Designing an antibody Fv against an mRNA interferase

The target is an mRNA interferase from GvMRE, an endosymbiont of Glomus versiforme. Its binding site combines strands bearing aromatic and aliphatic side chains with neighbouring loops, part of a helix and several charged residues.

Target sequence, possibly one domain of the protein: MVKMKKSNKDNVRSTVSKGEVYWFDPLKKTEENVSPLVVILSGKVHNKFSSNVIFNTASSQNVETVRKFFEVACEIANKKIKVSASVIHMLRKKTFLEKAIYLGELRPEKVKEINEKIKLILDLD

Starting antibody: VH: EVQLLESGGGLVQPGGSLRLSCAVSGIDFSDAFMNWVRQAPGKGLEWIGIIQLRGKTTYATWAKGRFTISRDNSKNTVYLQMNSLRAEDTAVYYCARLEIKLDGSTFIDLWGQGTLVTVSS VL: DIQMTQSPSSVSASVGDRVTITCQSSPSGEKIYISWYQQKPGKAPKLLIYEASKLQSGVPSRFSGSGSGTDFTLTISSLQPEDFATYYCGGVLGYSLIVTFGGGTKVEIK

This is the structural model for those sequences.
Amino acid sequence: MVKMKKSNKDNVRSTVSKGEVYWFDPLKKTEENVSPLVVILSGKVHNKFSSNVIFNTASSQNVETVRKFFEVACEIANKKIKVSASVIHMLRKKTFLEKAIYLGELRPEKVKEINEKIKLILDLD
Amino acid sequence: EVQLLESGGGLVQPGGSLRLSCAVSGIDFSDAFMNWVRQAPGKGLEWIGIIQLRGKTTYATWAKGRFTISRDNSKNTVYLQMNSLRAEDTAVYYCARLEIKLDGSTFIDLWGQGTLVTVSS
Amino acid sequence: DIQMTQSPSSVSASVGDRVTITCQSSPSGEKIYISWYQQKPGKAPKLLIYEASKLQSGVPSRFSGSGSGTDFTLTISSLQPEDFATYYCGGVLGYSLIVTFGGGTKVEIK
């Protein structure tokens, strides 16, 4: 029988999954240059064993103009966003989860499309 | 047509418990951030708390410990469990949806009709 | 929790008058998103204005909102008989999603 830890359920017990979309504004910049939308990039092994999360930024701005090699057009809650595959950040999972608001997740085919862009950007096989 | 329909109100004695339900239709409940708000007779609006998409809850300080919000996405329903009720809990109880626009705006945009809870001996 | 101070608590005005209602939020360290609601007797509140100044669909253009920071205003440019109601400002904190309401302003038509 697996014992479950009872106390202190707040931050440490939560985790993230690749393709999840969050509202996250660490600098409270709601004006220009920084979108408060993020998409989890890190995979299952990293998310399980690391104290960090890795994510791409996304934007609801200028969604009609998508840079072919660096951006992916996606949807969340029937609203258009674009994910910047070349913009990669890492933060402590605890810090991220304290302020991030879960909005939903991308369709699997869009997650695959982001992965393909990452392969090209990082020159991976 | 979007509809938020509260039910479960009625008369309850002090110290008692009551569970309210809010059935949601006409929108995708899985994308809905749901609130409970109450209004005592002749008084203003008082926020109770919110439940996020995956069940994370936040409450007004006065509501903590006595009121619990939960959701069942398979039934498109949000609940308010009220315990240790007092006369001052007599109010119309509304469920309400909070909208988060992707460009940064956040607000309650949809309200139910409300259900009356009367706490009286 | 934050406090929303709304004034006046009531106003009595004639059809055609300009009515102004103010709302002030306490400081919080989070961005606050302001909306305005109309409530008629026996009815649920109805959203009028979101994001301080944006008009909700179906709301007459005589309603407008303004303000930034901690000070916000709802204006009815030419009061109509159907505008008899109580008005509330509401605030939502940006990442905690804590909600609070002002005390309300009852608008009575002479």
């Amino acid at each position: 029988m697996v014992k479950m830890k009872k106390s202190n359920k707040d931050n440490v017990r939560s985790t993230v999954s690749k393709g999840e979309v969050y509202w996250f504004d660490p600098l409270k910049k709601t004006e220009e240059n920084v979108s408060p939308l993020v998409v989890i990039l890190s995979g299952k092994v990293h998310n399980k064993f690391s104290s960090n999360v890795i994510f791409n930024t996304a934007s609801s701005q200028n969604v009609e103009t998508v840079r072919k090699f660096f951006e992916v057009a996606c949807e969340i809650a029937n609203k258009k966003i674009k994910v910047s595959a070349s913009v990669i950040h890492m933060l402590r999972k605890k810090t991220f989860l304290e302020k991030a608001i879960y909005l939903g997740e991308l369709r699997p085919e869009k997650v695959k499309e982001i992965n393909e862009k990452i392969k090209l950007i990082l020159d991976l096989d | 047509e979007v509809q938020l329909l509260e039910s479960g109100g009625g008369l309850v004695q002090p110290g008692g418990s009551l569970r309210l339900s809010c059935a949601v239709s006409g929108i995708d409940f899985s994308d809905a951030f749901m609130n409970w708000v109450r209004q005592a007779p002749g008084k203003g609006l008082e926020w109770i708390g919110i439940i996020q998409l995956r069940g994370k809850t936040t409450y007004a300080t006065w509501a903590k410990g006595r009121f619990t919000i939960s959701r069942d996405n398979s039934k498109n329903t949000v609940y308010l469990q009220m315990n240790s009720l007092r006369a001052e809990d007599t109010a119309v109880y509304y469920c309400a949806r909070l909208e988060i626009k992707l460009d940064g705006s956040t607000f309650i945009d949809l309200w139910g009709q409300g259900t009356l809870v009367t706490v009286s001996s | 929790d934050i406090q929303m101070t709304q004034s006046p608590s009531s106003v009595s005005a004639s059809v055609g008058d300009r009515v102004t209602i103010t709302c002030q939020s306490s400081p919080s360290g989070e961005k606050i998103y302001i909306s305005w609601y109309q409530q008629k007797p026996g009815k649920a509140p109805k959203l009028l204005i979101y994001e301080a100044s944006k008009l909700q669909s179906g709301v007459p253009s005589r309603f407008s909102g303004s303000g930034s920071g901690t000070d916000f205003t709802l204006t009815i440019s030419s009061l109509q008989p159907e505008d008899f109601a109580t008005y509330y400002c509401g605030g939502v904190l940006g990442y905690s999603l804590i909600v609070t309401f002002g005390g309300g302003t009852k608008v009575e038509i002479k």

Binder residues are marked heavy or light, and numbering runs sequentially along each chain rather than following an antibody scheme. All structures and binding changes here are computed predictions, not laboratory observations. Each candidate makes one or more swaps in the template, the best design so far.

1. Problem: How would you characterise binding after heavy Leu53Phe? Solution: Greatly impaired, by prediction. In the template, this CDR-H2 leucine rests against target Tyr102 and Leu103. The phenylalanine candidate yields no reliable pose, so its contacts are unknown, though a rigid ring may be too bulky here. Leucine stays.

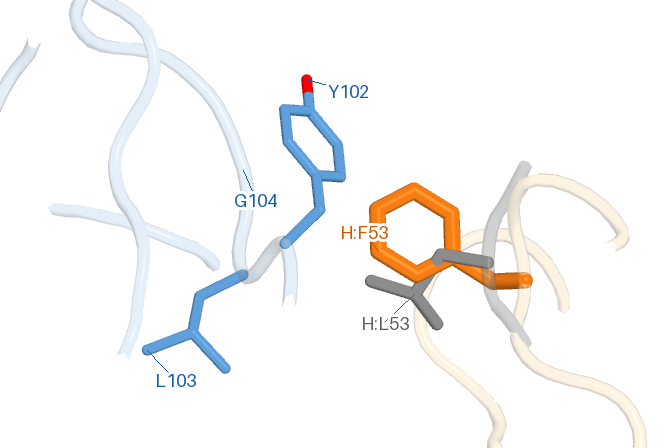
Heavy Leu53Phe, with the old side chain gray, the new one orange, and target Tyr102, Leu103 and Gly104 blue. Each close-up shows one of several predicted models, with close polar atoms joined by dashes; some don't hold up in repeat predictions, and the text doesn't count them.

2. Problem: What is the expected effect of heavy Arg54Tyr? Solution: It is expected to diminish binding sharply. This CDR-H2 arginine forms a salt bridge with target Glu20 and lies against target Tyr102. With tyrosine, the complex cannot be modelled with confidence. Losing the positive charge opposite the glutamate is a plausible cause, and the template is kept.

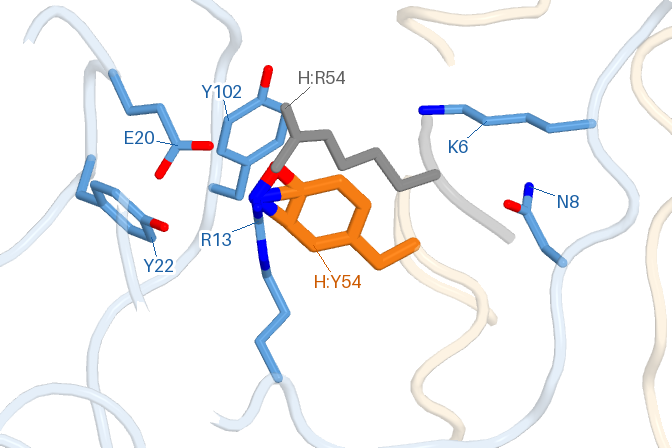
Heavy Arg54Tyr, with target residues including Arg13, Glu20, Tyr22 and Tyr102.

3. Problem: Is the light Gly29Leu candidate better or worse at binding than the template? Solution: Worse, as modelled. Neither residue at this CDR-L1 position holds a lasting contact with the target. Elsewhere, heavy Lys56 gains a hydrogen bond to the backbone of target Glu98, and light Glu30 a salt bridge with target Lys28. These gains do not explain the decline, and the swap is dropped.

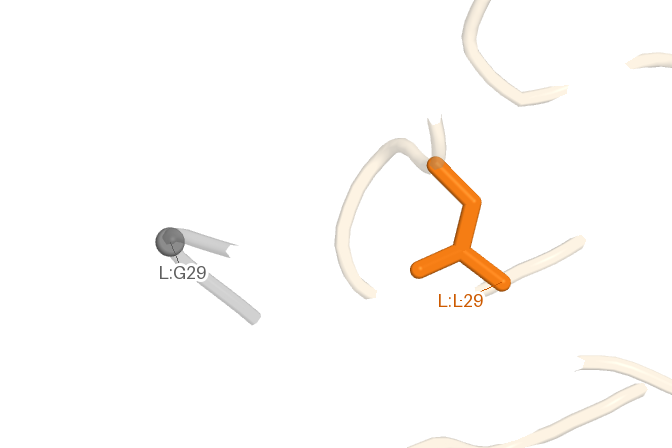
Light Gly29Leu, with the old binder laid onto the new pose and no target residue near enough to draw.

4. Problem: Would I welcome or regret ordering light Gly29Ile? Solution: Probably regret it; predicted binding gets worse. Isoleucine also finds no stable partner, and the same two contacts appear elsewhere. Since both larger residues fare worse, the loop may depend on glycine's small size or backbone freedom. Glycine stays.

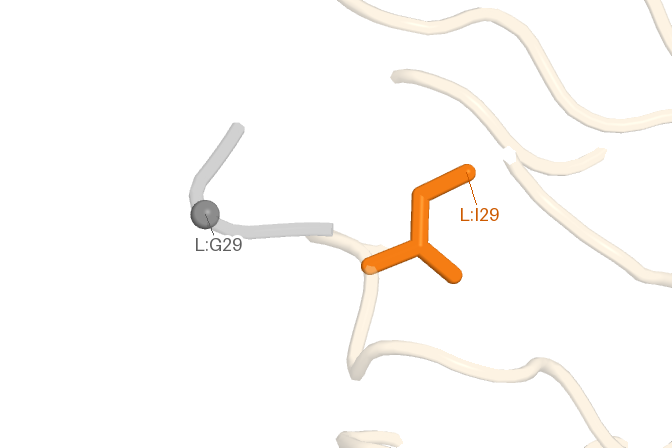
Light Gly29Ile, with the old binder superimposed on the new pose and the target too distant to appear.

5. Problem: What happens to binding with heavy Asp103Ser? Solution: It is predicted to improve. The CDR-H3 aspartate only grazes target Ser60 and Gln61. Serine makes a backbone hydrogen bond to target Ser60, while heavy Leu102 loses its own. Because one bond replaces another, the benefit may come from seating a smaller, uncharged residue beside this target loop. This candidate becomes the template.

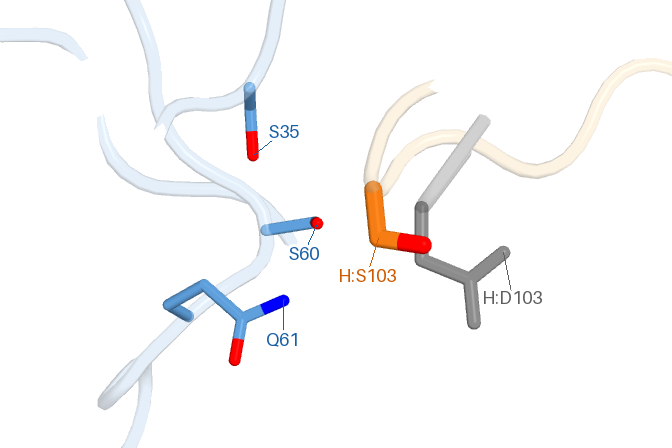
Heavy Asp103Ser beside target Ser35, Ser60 and Gln61.

6. Problem: How would you characterise binding after heavy Asp31Asn, heavy Gly55Asn, heavy Ser105Gly and light Gly94Ser together? Solution: Improved, by prediction. Light Ser94 in CDR-L3 settles against target Asp25, whereas glycine only brushes target Trp23, Asp25 and Ile101. Before and after, heavy position 31 rests on target Ala77, heavy 55 has no stable contact, and heavy 105 skims target Trp23. Heavy Lys101 gains a backbone hydrogen bond to target Trp23, and heavy Leu102 now meets target Ser60. CDR-H3 may fit more closely, but no single swap can take the credit. All four enter the template.

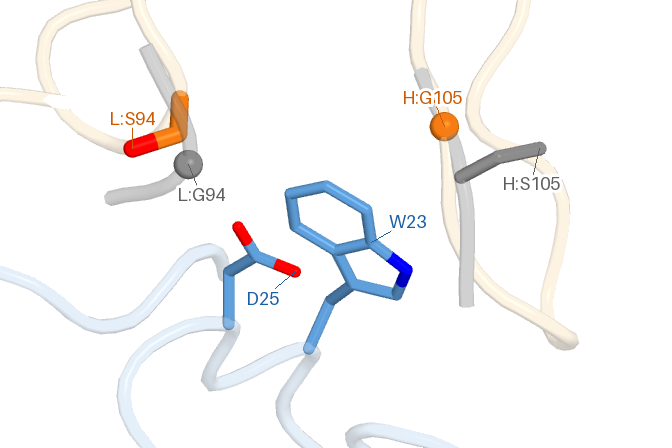
Light Gly94Ser and heavy Ser105Gly with target Trp23 and Asp25.

7. Problem: What is the expected effect of combining heavy Glu99Asp, heavy Gly104Arg, light Tyr33Val and light Ser94His? Solution: They are expected to diminish binding greatly. Light Tyr33 lies against target Trp23 and Asp25 and hydrogen-bonds to the latter, all of which valine loses. Light position 94 trades target Asp25 for Trp23. Heavy Asp99 keeps the salt bridge to target Lys79, and heavy Arg104, like the glycine, makes only glancing contacts. Heavy Lys101 loses its bond to target Trp23, although heavy Arg54 gains a hydrogen bond to target Tyr102 and a salt bridge with target Glu105. Disruption around target Trp23 and Asp25 may be responsible, but the swaps cannot be judged separately. None is kept.

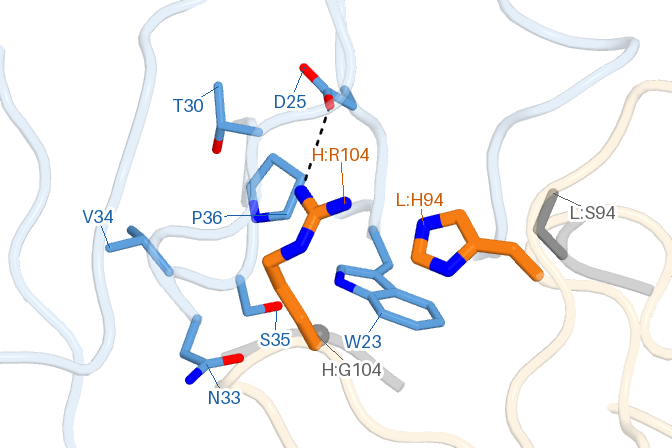
Light Ser94His and heavy Gly104Arg, with target residues including Trp23, Asp25, Asn33 and Val34.

8. Problem: Is a candidate with heavy Asn55Gly, heavy Thr106Ala, light Glu30Ser and light Val92Thr better or worse than the template? Solution: Worse in predicted binding. Heavy Ala106 loses the threonine's contact with target Trp23. The other three positions start without stable contacts; now heavy Gly55 brushes target Asn11, light Ser30 brushes target Thr30, and light Thr92 remains unengaged. The pose shifts, bringing heavy Gln52 against target Ile101 and letting heavy Lys56 bond to the backbone of target Leu97 and Glu98. Meanwhile heavy Asn31 leaves target Ala77, and target Asp25 loses its hydrogen bond with light Tyr33 and its contact with light Ser94. The losses seem to outweigh the gains, with no one swap clearly responsible. The template stands.

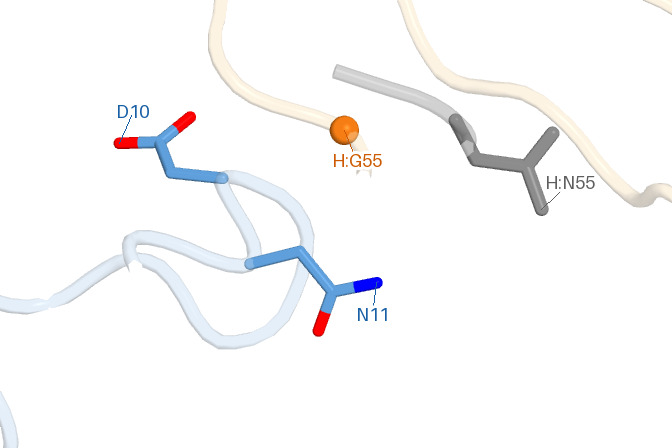
Heavy Asn55Gly near target Asp10 and Asn11.

9. Problem: Would I welcome or regret ordering heavy Arg54His? Solution: Probably regret it; modelled binding weakens. In the current template, arginine pairs with target Glu20 and lies against target Tyr102 and the like-charged Arg13. Histidine touches and hydrogen-bonds to those last two but forfeits the salt bridge, which appears to matter more. Heavy Lys101 also loses its bond to target Trp23, and light Ser94 its contact with target Asp25. Arginine stays.

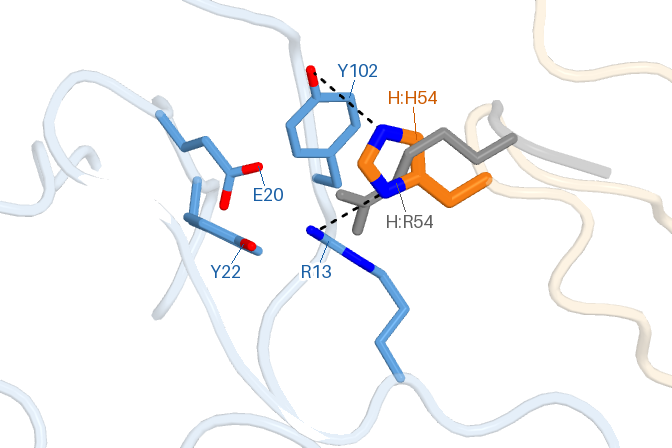
Heavy Arg54His among target Arg13, Glu20, Tyr22 and Tyr102.

10. Problem: What happens to binding with heavy Thr106Asp? Solution: It is predicted to get much weaker. Both residues at this CDR-H3 position sit against target Trp23, but heavy Lys101 loses its backbone bond to that tryptophan. Shielding a carboxylate from water beside an aromatic ring is costly, which may explain the large drop. The swap is discarded.

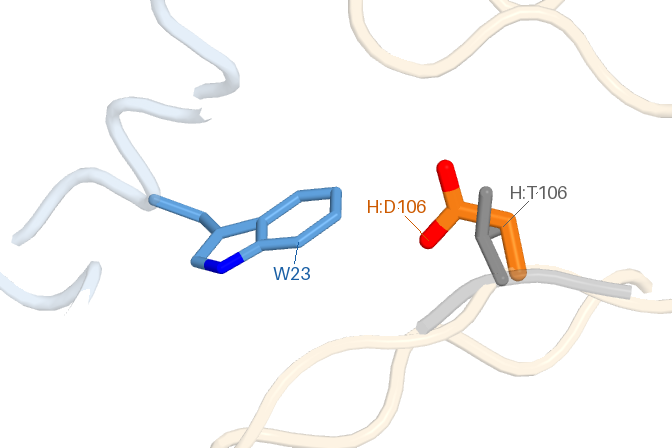
Heavy Thr106Asp beside target Trp23.

11. Problem: How would you characterise binding after heavy Leu53Val? Solution: Impaired, by prediction. The shorter valine still meets target Tyr102 but no longer reaches target Leu103. Heavy Leu102 gains a backbone bond to target Ser35, while heavy Lys101 loses its bond to target Trp23. Together with the phenylalanine result, this suggests that leucine offers enough reach without excess bulk. It is retained.

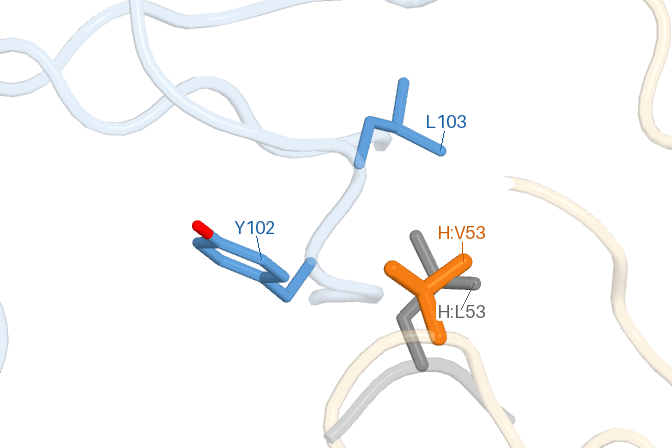
Heavy Leu53Val with target Tyr102 and Leu103.

12. Problem: What is the expected effect of light Tyr95Pro? Solution: It is expected to leave binding about the same. Proline, like tyrosine, leans on target Lys99, so the aromatic ring seems dispensable. Heavy Leu102 adds contact with target Ile76, and target Asp25 gains a salt bridge from light Lys31 and a hydrogen bond from light Ser94. These additions bring no clear advantage, and the template keeps tyrosine.

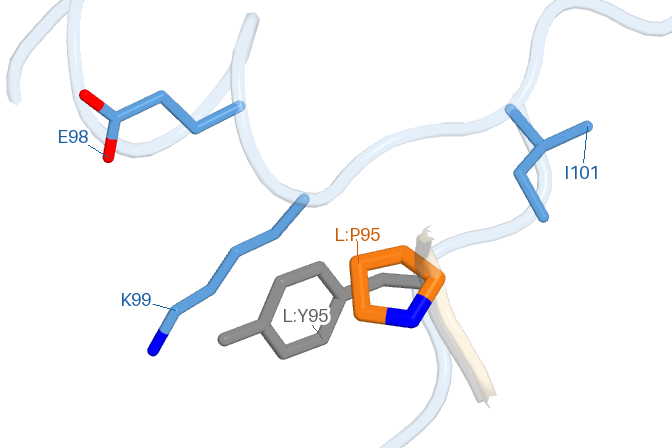
Light Tyr95Pro near target Glu98, Lys99 and Ile101.

13. Problem: Is the heavy Asn31Thr candidate better or worse at binding than the template? Solution: Neither; they are comparable as modelled. Both small polar side chains rest on target Ala77 from CDR-H1, suggesting some tolerance here. Heavy Ser103 gains a backbone bond to target Lys28 without evident benefit. Asparagine stays.

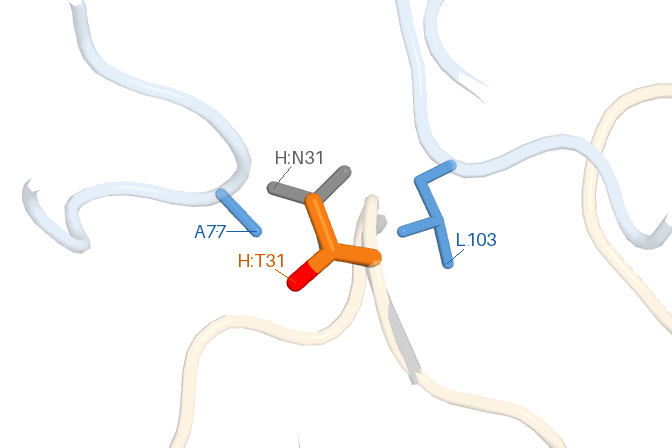
Heavy Asn31Thr with target Ala77 and Leu103.

14. Problem: Would I welcome or regret ordering heavy Arg54Tyr on the current template? Solution: Probably regret it; predicted binding gets far worse. Tyrosine keeps the arginine's contacts with target Arg13 and Tyr102 and hydrogen-bonds to both, while heavy Leu102 gains a backbone bond to target Ser35. The salt bridge to target Glu20 disappears, again pointing to the value of positive charge. The contacts do not explain why tyrosine fares worse than histidine. The template is unchanged.

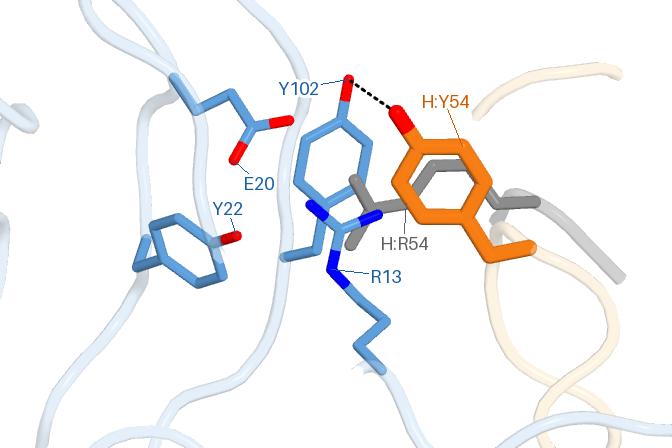
Heavy Arg54Tyr among target Arg13, Glu20, Tyr22 and Tyr102.

The best design overall is candidate 6, carrying heavy Asp31Asn, Gly55Asn, Asp103Ser and Ser105Gly with light Gly94Ser. It is predicted to bind far better than the starting antibody, through a confidently modelled interface.

Final sequence: VH: EVQLLESGGGLVQPGGSLRLSCAVSGIDFSNAFMNWVRQAPGKGLEWIGIIQLRNKTTYATWAKGRFTISRDNSKNTVYLQMNSLRAEDTAVYYCARLEIKLSGGTFIDLWGQGTLVTVSS VL: DIQMTQSPSSVSASVGDRVTITCQSSPSGEKIYISWYQQKPGKAPKLLIYEASKLQSGVPSRFSGSGSGTDFTLTISSLQPEDFATYYCGGVLSYSLIVTFGGGTKVEIK

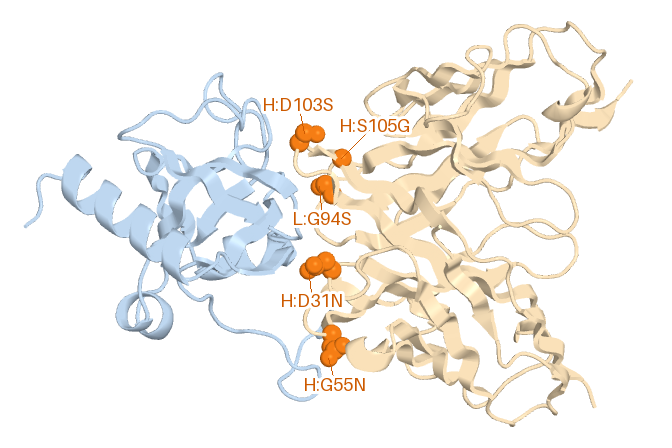
The whole final complex, with the target pale blue, the binder pale orange and side chains that differ from the start as orange spheres.

Against this target, the predictions favor leucine at heavy 53, spanning target Tyr102 and Leu103, and arginine at heavy 54, pairing with target Glu20. Around target Trp23 and Asp25, they favor uncharged threonine at heavy 106 and, on evidence from combined swaps only, light Tyr33 and Ser94. Small, neutral serine suits heavy 103 beside target Ser60. An acidic residue at heavy 99 pairs with target Lys79, while heavy Phe33, Ile100 and Leu102 and light Leu97 supply hydrophobic contacts whose alternatives are untested. Heavy 31 and light 95 allow some variation.

The predictions argue against resizing heavy 53, trading the salt bridge at heavy 54 for hydrogen bonds, placing aspartate at heavy 103 or 106, and replacing light Gly29 with a bulky aliphatic residue.